User: What is the target, and where does the binder sit on it?

Reply: It is a Vibrio protein containing cadherin-like domains. The modelled site spans a short helix and neighbouring loops and strands. All structures and binding outcomes here come from computation rather than measurement.

User: The binder is a nanobody, and both chains are numbered sequentially.

Target: NATDVENDNLTVSNVQLTDPNSGSITFNSGTGEWEFTPAPDYNGPVEITYTITDDGTTSGASDPKSVNGNASFNVTEVNDAPTTSEVVLSDIAEDSTAVEITQADLLANASDIENDTLMVSNVQLVDPSSGTLDFDNVTGTWSFTPAPGYNGKVDLTYDITDNGTTNGVSDPQTVSGTATFEVTEVNDAPVTSEVTLSSTEEDGDSLTITATELLSNASDPESDNLTV

Starting nanobody: QVQLVESGGSLVQPGGSLRLSCAASGRSVGSLDTGWFRQAPGKEREFVAAIRAGTDTTNYADSAKGRFTLSRDNTKNTVYLQMNSLKPDDTAVYYCAATLWYPLEFKPNKYDYWGQGTQVTVSS

Co-folded model of the target and the binder:
């Protein structure tokens, strides 16, 4: 300690960033404060320089003195969660064979501000009565099979997780995703089974066979009208 | 756990063709996002082509578009890079890389598994 500091008023001026690529610094005259705004995607050290000037006097005359200062801090890396929006998949017909849904399909609207790598997990049907959903670890896909006779909306939910870091440490973040498609109604072929008609006698009159008799065991899964 | 072995690199003349192979073991190649990268002497490893897990969707670097074709054969657990119209600038060690994740960028640090590389030399 060489000397006591006089009780002069002090002002701060010439506040500047050493590296302007780190961001911007502005003065708010309403608050008397400086605000630092990081450059987009910047993380790392920030240094500011400034001048401190007193209102000192020598022999009763103004004699301000100045010194340069610096201060430093870091803009920390922070992992942000990925974002997504509902994915609309292609419709399929009722009673279709299994359709494959890929990770790429489910990530079609996904993004991550840090461009971290993503992974889809926990893929589930909202309504399990609409069908079955199985994961195939050979192809890396989900296989959806509609329930027999089902038509209508199919909704999926899933998780999207990034492999991001915060300050160099693993900090994965997760967002929920949804996907939707429709199973469309298809007219199914009618079904029937053997109809046993009345026997006729040798040398008798001709046998009348009616459409009602031939249709007696027929049905249609959609209850459509049947004709012969 | 996942192992990748490249083959097919050789010396060719400009305008020639080569097919590189990347044989995977430990996991089905159908479940892997698989890519090819290359590194010329004194340069950083750069993206060439990639194929998505579960689909035939491919992505190519601008330098490869129209000349290189990437394909996958699940029965042989192998990814192929067909290289046509080769130029001296294509001279590099070519590496196969793979991941279980879904990369949003095709950069080396997004891939977890790497082969040992195969040398492609296009004479000047």
């Amino acid at each position: 300690n060489a000397t006591d500091v006089e009780n002069d008023n002090l002002t701060v001026s010439n506040v500047q960033l050493t590296d302007p690529n780190s961001g911007s610094i502005t003065f708010n005259s309403g608050t008397g404060e400086w605000e630092f705004t990081p450059a987009p995607d910047y993380n790392g050290p920030v240094e500011i320089t400034y001048t401190i000037t007193d209102d000192g006097t020598t022999s009763g005359a103004s004699d301000p003195k100045s010194v340069n200062g610096n201060a430093s801090f870091n803009v920390t890396e922070v992992n942000d969660a990925p974002t997504t929006s509902e994915v609309v998949l292609s419709d399929i017909a009722e009673d279709s064979t299994a359709v494959e849904i890929t990770q790429a399909d489910l990530l079609a609207n996904a993004s991550d501000i840090e461009n971290d790598t993503l992974m889809v997990s926990n893929v589930q049907l909202v309504d399990p009565s609409s069908g079955t959903l199985d994961f195939d670890n050979v192809t890396g896909t989900w296989s959806f099979t509609p329930a027999p006779g089902y038509n209508g909306k199919v909704d999926l939910t899933y998780d999207i997780t990034d492999n991001g870091t915060t300050n160099g440490v693993s900090d994965p973040q997760t967002v929920s995703g949804t996907a939707t498609f429709e199973v469309t109604e298809v007219n199914d072929a009618p079904v029937t089974s053997e109809v046993t008609l009345s026997s006729t006698e040798e040398d008798g009159d001709s046998l009348t066979i009616t459409a009602t008799e031939l249709l007696s065991n027929a049905s249609d899964p959609e209850s459509d009208n049947l004709t012969v | 756990q996942v192992q990748l072995v490249e083959s097919g690199g050789s010396l060719v003349q400009p305008g020639g063709s080569l097919r590189l192979s990347c044989a995977a073991s430990g996991r089905s190649v159908g479940s892997l996002d698989t890519g090819w990268f290359r590194q010329a002497p004194g340069k950083e490893r750069e993206f060439v082509a990639a194929i998505r897990a579960g689909t035939d969707t491919t992505n190519y670097a601008d330098s490869a578009k129209g000349r290189f074709t990437l394909s996958r054969d699940n029965t042989k657990n192998t990814v192929y890079l067909q290289m046509n119209s080769l130029k001296p600038d294509d001279t590099a060690v070519y590496y196969c890389a793979a991941t279980l994740w879904y990369p949003l960028e095709f950069k080396p640090n997004k891939y977890d598994y790497w082969g040992q590389g195969t040398q492609v030399t296009v004479s000047s």

What happens with serine 31 to leucine plus leucine 104 to tryptophan in the nanobody? Ser31, in CDR1, skims target residues 137 to 140, while Leu104, in CDR3, rests against the target's Ser111, Asp112 and Leu118.

Reply: Predicted affinity is lower, and the pose is uncertain. Either larger side chain might crowd the interface. The starting sequence remains the working design.

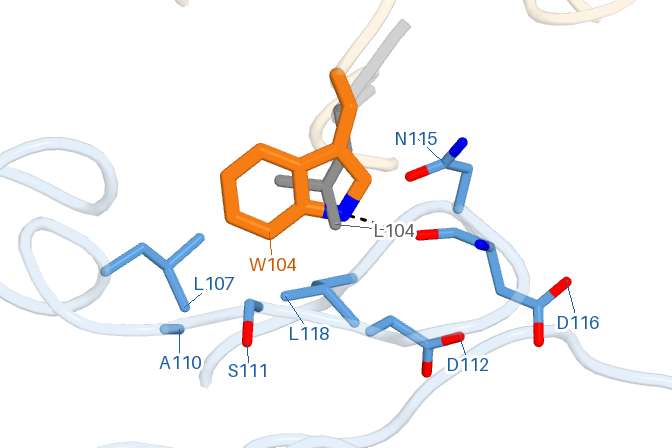
Leucine 104 to tryptophan near target Ser111, Asp112 and Leu118, with the old side chain gray, the new one orange and target residues blue. In every panel, a dashed line is a polar contact in that particular model; the description keeps to bonds found in a majority of the models.

User: What about leucine 100 to alanine with tryptophan 101 to lysine? Leu100 grazes target Gln103 and Met119; Trp101 lies across target residues 117 to 119 and 161 to 163.

Reply: Predicted binding is much weaker, with no reliable placement. Losing the broad indole ring is the likelier cause, though neither substitution is isolated.

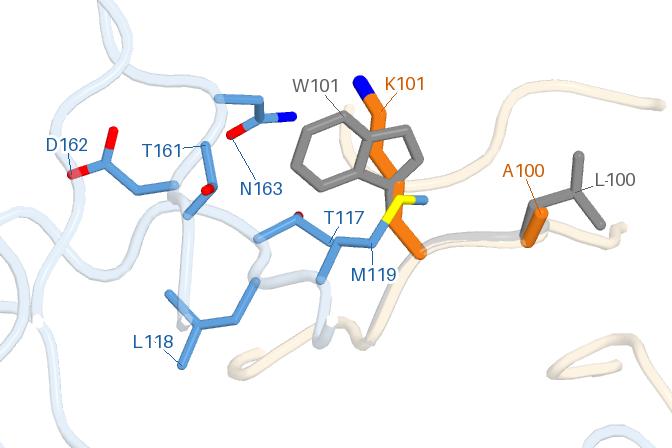
Tryptophan 101 to lysine and leucine 100 to alanine, laid onto the earlier pose near target Leu118, Met119 and Asp162.

User: And serine 28 to glutamate? Ser28 touches target Val138 and hydrogen-bonds to its backbone.

Reply: Predicted affinity is about the same, so the working design stays. Glu28 keeps the contact without the hydrogen bond, suggesting that bond contributes little.

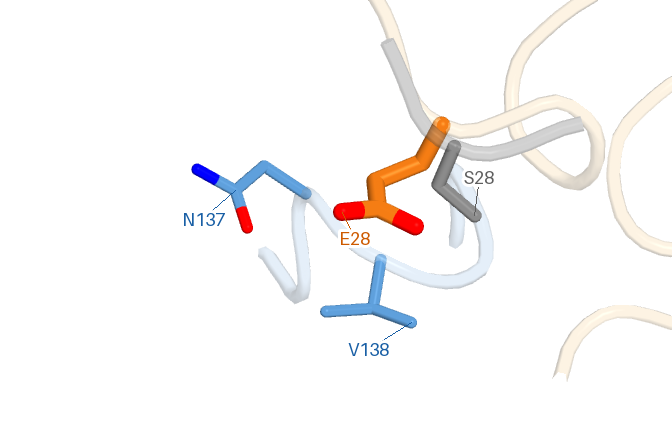
Serine 28 to glutamate beside target Asn137 and Val138.

User: How does leucine 100 to glutamate fare? Leu100 only brushes target Gln103 and Met119.

Reply: It is expected to enhance affinity, and this variant becomes the working design. Glu100 makes the same faint contacts, while the binder's Lys110 gains one with target Thr117. A small CDR3 adjustment may help, but the contacts offer no clear explanation.

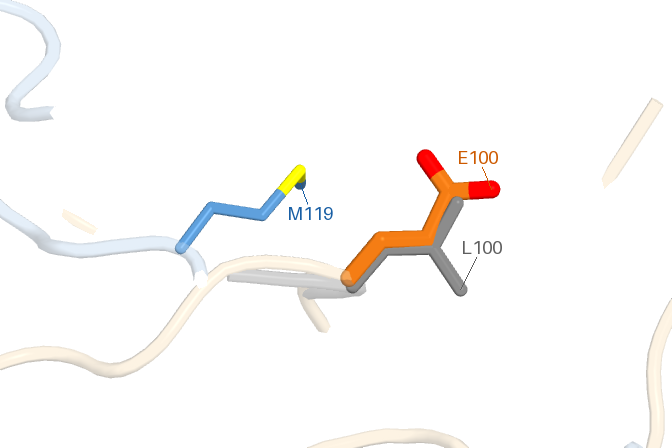
Leucine 100 to glutamate near target Met119.

User: What about glycine 54 to threonine, in CDR2? Gly54 lightly contacts target Thr102, Thr139, Gly140 and Thr141.

Reply: The modelled interface deteriorates sharply, leaving the pose in doubt. A branched side chain probably needs more room than this close approach allows.

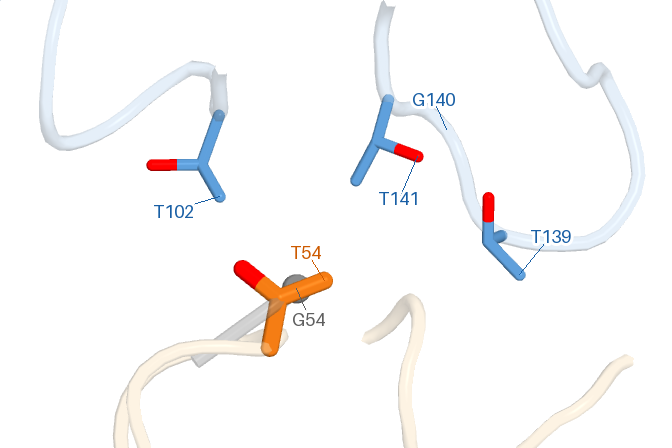
Glycine 54 to threonine among target Thr102, Thr139, Gly140 and Thr141.

User: And glycine 54 to arginine with leucine 104 to asparagine? Gly54 borders those threonines, and Leu104 meets target Ser111, Asp112 and Leu118.

Reply: This is predicted to destabilize the complex greatly, and no dependable pose emerges. Arginine may be too bulky, and asparagine would be a poor nonpolar partner for target Leu118; either could be responsible.

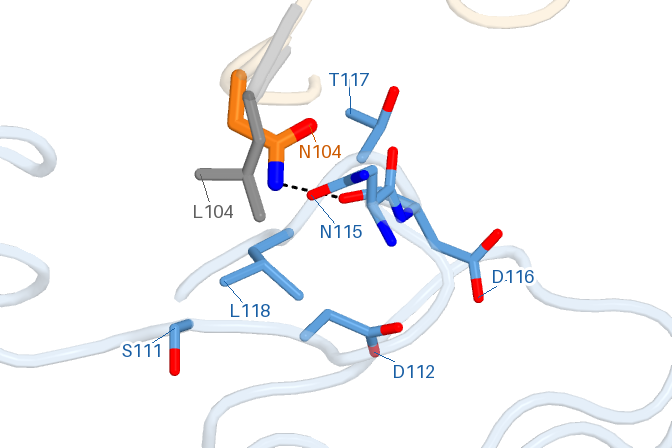
Leucine 104 to asparagine near target Ser111, Asp112 and Leu118.

User: What about glycine 30 to serine with glutamate 100 to leucine? Gly30 skims target residues 138 to 140, and Glu100 grazes target Gln103 and Met119.

Reply: Predicted affinity is lower. Ser30 adds a hydrogen bond to the target's Val138 backbone, and Leu100 keeps the faint contacts. Undoing the earlier gain at position 100 could explain the decline.

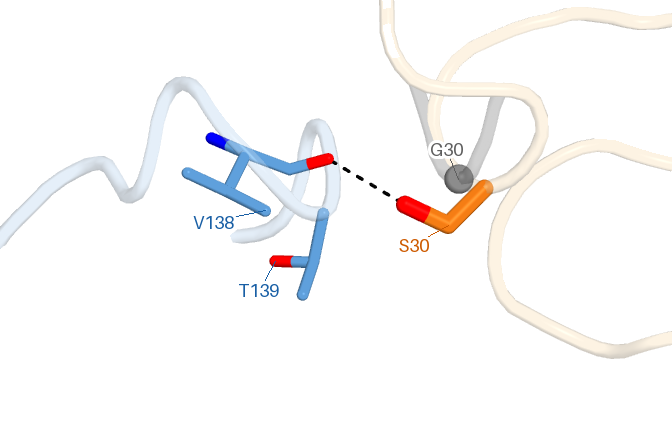
Glycine 30 to serine beside target Val138 and Thr139.

User: How about serine 31 to lysine with tyrosine 102 to leucine? Ser31 borders target residues 137 to 140. Tyr102 nestles against target Gln103, Ala104, Leu107 and Leu118, forming a backbone-to-backbone hydrogen bond with Leu118.

Reply: Predicted binding is far weaker, and the placement is unreliable. Leucine may underfill the ring's space, or lysine may crowd CDR1.

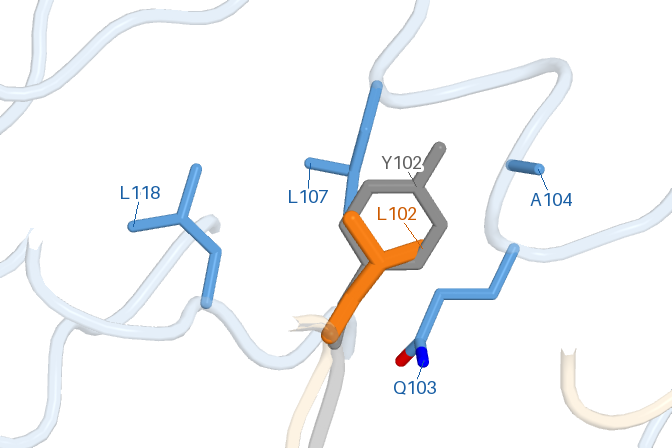
Tyrosine 102 to leucine beside target Gln103, Ala104, Leu107 and Leu118.

User: And tyrosine 102 to tryptophan, where tyrosine has those same four partners?

Reply: That is expected to reduce affinity. Trp102 retains all four and the backbone hydrogen bond, so the contacts don't explain the loss. Perhaps the larger ring fits less comfortably.

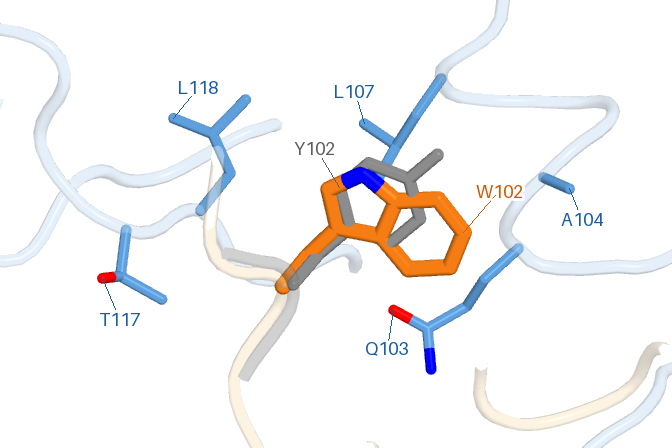
Tyrosine 102 to tryptophan beside target Gln103, Ala104, Leu107 and Leu118.

User: What about tyrosine 102 to methionine with leucine 104 to asparagine? Both original residues touch target Leu118, with Tyr102 also reaching the helix and Leu104 the loop at Ser111.

Reply: The modelled interface deteriorates badly, with no trustworthy pose. Exchanging a rigid ring for a flexible chain and leucine for an amide plausibly loosens the packing around target Leu118.

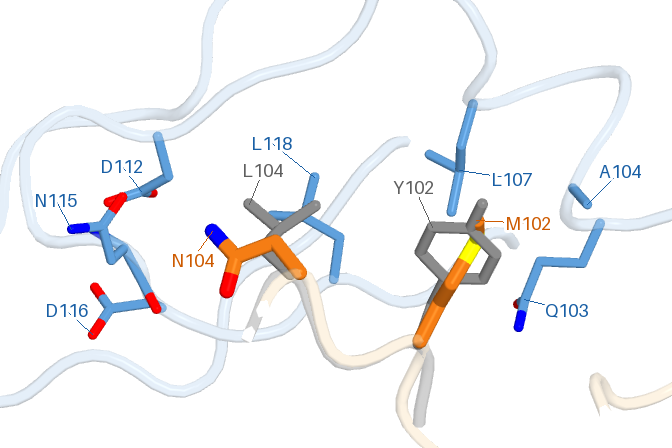
Tyrosine 102 to methionine and leucine 104 to asparagine near target Leu107, Asp112 and Leu118.

User: And glycine 30 to glutamine with proline 103 to leucine? Gly30 skims target residues 138 to 140, and Pro103 rests on target Thr117.

Reply: Predicted affinity is essentially unchanged, and neither is kept. Gln30 contacts target Thr139, and the binder's Glu105 gains a hydrogen bond to target Asn115. Meanwhile, Leu103 only grazes target Thr117, Ser28 loses its hydrogen bond, and Tyr102 loses target Gln103. Gains and losses may cancel.

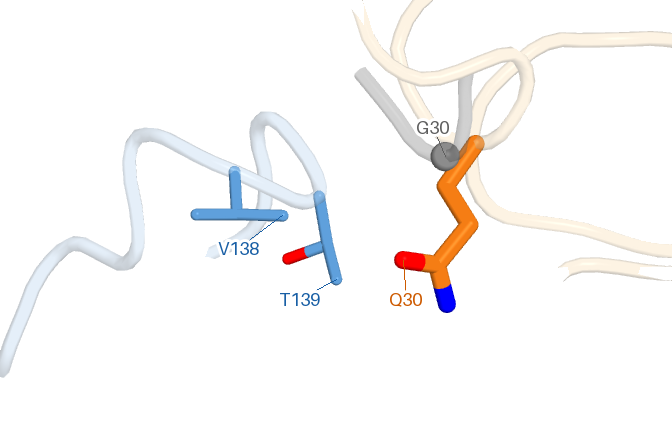
Glycine 30 to glutamine beside target Val138 and Thr139.

User: What about serine 28 to arginine with proline 103 to leucine? Ser28 hydrogen-bonds to the target's Val138 backbone, and Pro103 meets target Thr117.

Reply: Predicted binding is weaker. Arg28 touches Val138 without the hydrogen bond, and Leu103 just brushes Thr117. Both contact changes also occur in neutral variants, so arginine itself may be unfavorable here, though it isn't isolated.

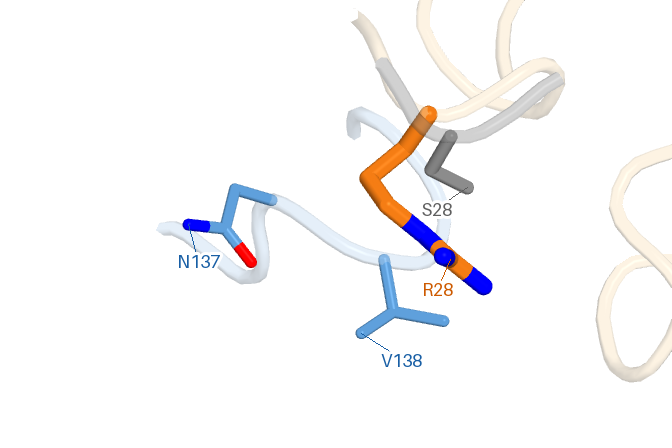
Serine 28 to arginine beside target Asn137 and Val138.

User: How does proline 103 to valine fare, given proline's contact with target Thr117?

Reply: It is predicted to stabilize the complex, and Val103 joins the working design. Contact with Thr117 actually lessens, so added packing doesn't explain it. Compact valine may suit the loop's shape better.

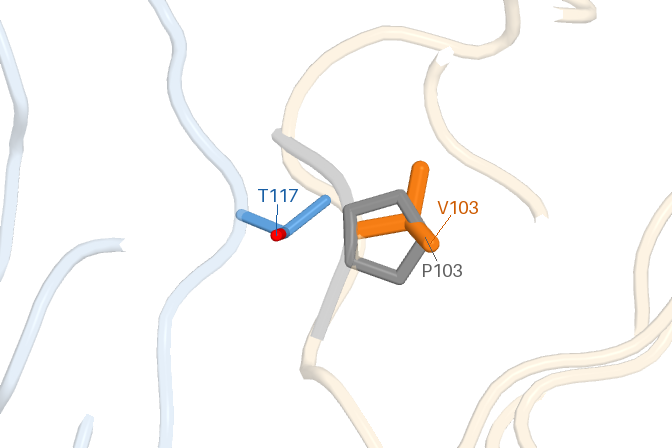
Proline 103 to valine beside target Thr117.

User: And glycine 30 to arginine with glycine 54 to alanine? Gly30 now grazes target Val138 and Thr139, and Gly54 target Thr102, Thr139 and Thr141.

Reply: The modelled interface improves, and both enter the working design. Arg30 forms a salt bridge with the target's own Glu100, while Ala54 settles against target Thr102. The binder's Ser31 now presses on target Thr139, although Thr55 loses target Thr102 and Tyr102 loses target Gln103. Charge pairing may help, as may a methyl fitting where threonine seemingly cannot; their shares are unknown.

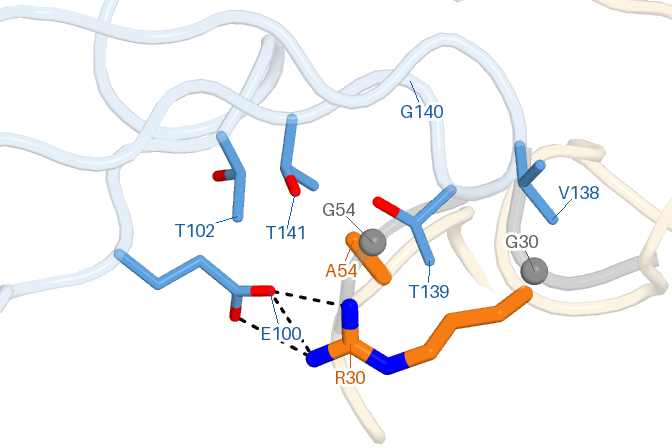
Glycine 54 to alanine and glycine 30 to arginine near target Glu100, Thr102 and Thr139.

User: What about serine 31 to histidine with arginine 52 to isoleucine? Ser31 contacts target Thr139, and Arg52 target Ala104.

Reply: Predicted affinity is much lower, and the pose is doubtful. Histidine may crowd its spot, or isoleucine may lack the reach to meet the helix.

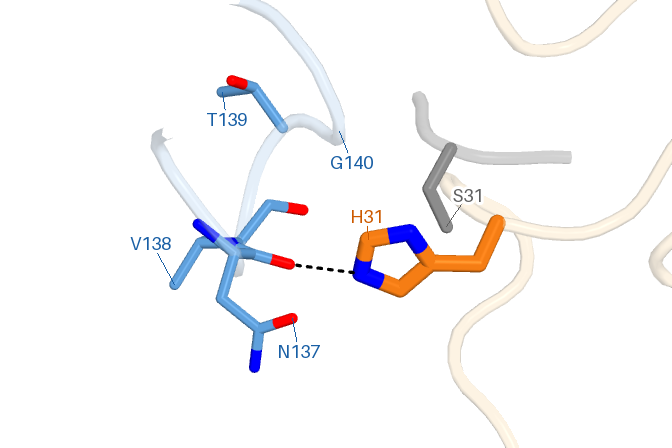
Serine 31 to histidine near target Val138, Thr139 and Gly140.

User: And alanine 54 to glycine with glutamate 105 to proline? Ala54 touches target Thr102, and Glu105 target Asn115.

Reply: This is expected to reduce affinity severely, with no convincing placement. Earlier working designs tolerate Gly54, so suspicion falls on proline, which removes a polar side chain and constrains the backbone.

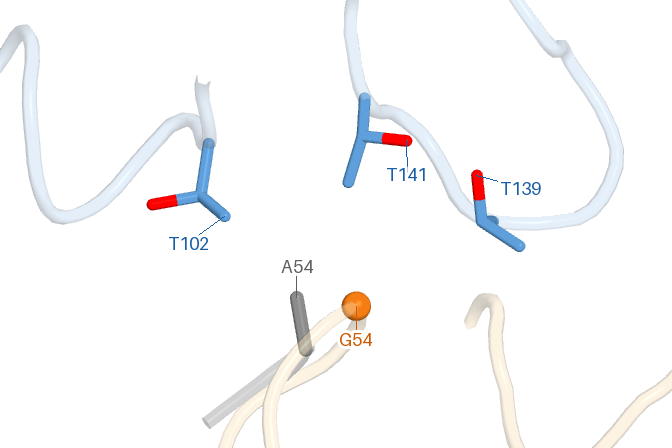
Alanine 54 to glycine near target Thr102, Thr139 and Thr141.

User: What about glutamate 105 to isoleucine, where glutamate lies against target Asn115?

Reply: Predicted binding is far weaker, and the pose is unresolved. A branched, nonpolar side chain probably suits the asparagine's amide poorly, or disturbs CDR3.

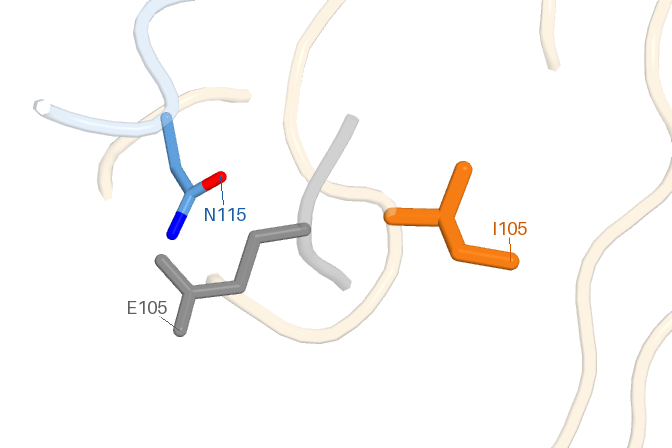
Glutamate 105 to isoleucine, laid onto the earlier pose beside target Asn115.

User: Which design comes out best overall?

Reply: The working design with Arg30, Ala54, Glu100 and Val103. Its modelled interface is confident, and its predicted affinity is much higher than the starting nanobody's.

Final sequence: QVQLVESGGSLVQPGGSLRLSCAASGRSVRSLDTGWFRQAPGKEREFVAAIRAATDTTNYADSAKGRFTLSRDNTKNTVYLQMNSLKPDDTAVYYCAATEWYVLEFKPNKYDYWGQGTQVTVSS

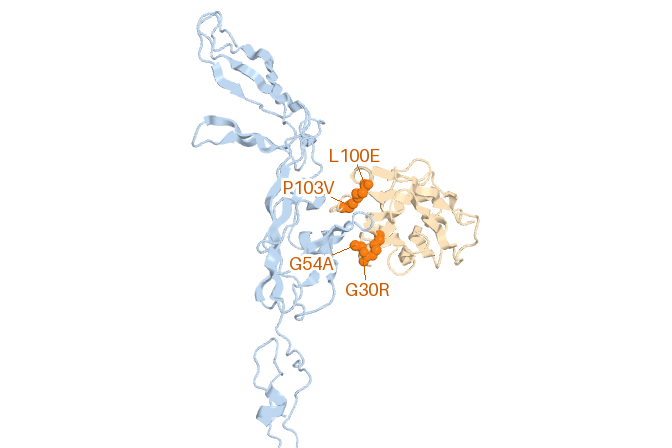
The final complex, with the target pale blue, the binder pale orange and side chains differing from the start as orange spheres.

User: What does this target want from a binder?

Reply: The predictions favor a CDR3 that surrounds target Leu118 with aromatic and nonpolar side chains: broad Trp101, Tyr102 with its backbone hydrogen bond, and Leu104. Only tyrosine's role is tested alone, where it outperforms tryptophan. Target Asn115 is met by polar partners, the binder's Glu105 and Lys110. Glutamate at binder position 100 and valine at 103 help despite little direct contact.

Elsewhere, the predictions favor Arg30 facing target Glu100 together with small Ala54 against target Thr102, while retaining Ser31 and Arg52. They disfavor threonine at 54 and isoleucine at 105. Bulky residues at 31, arginine at 28 or 54, proline at 105 and replacements for Trp101 or Leu104 also look best avoided, though that evidence comes only from paired substitutions.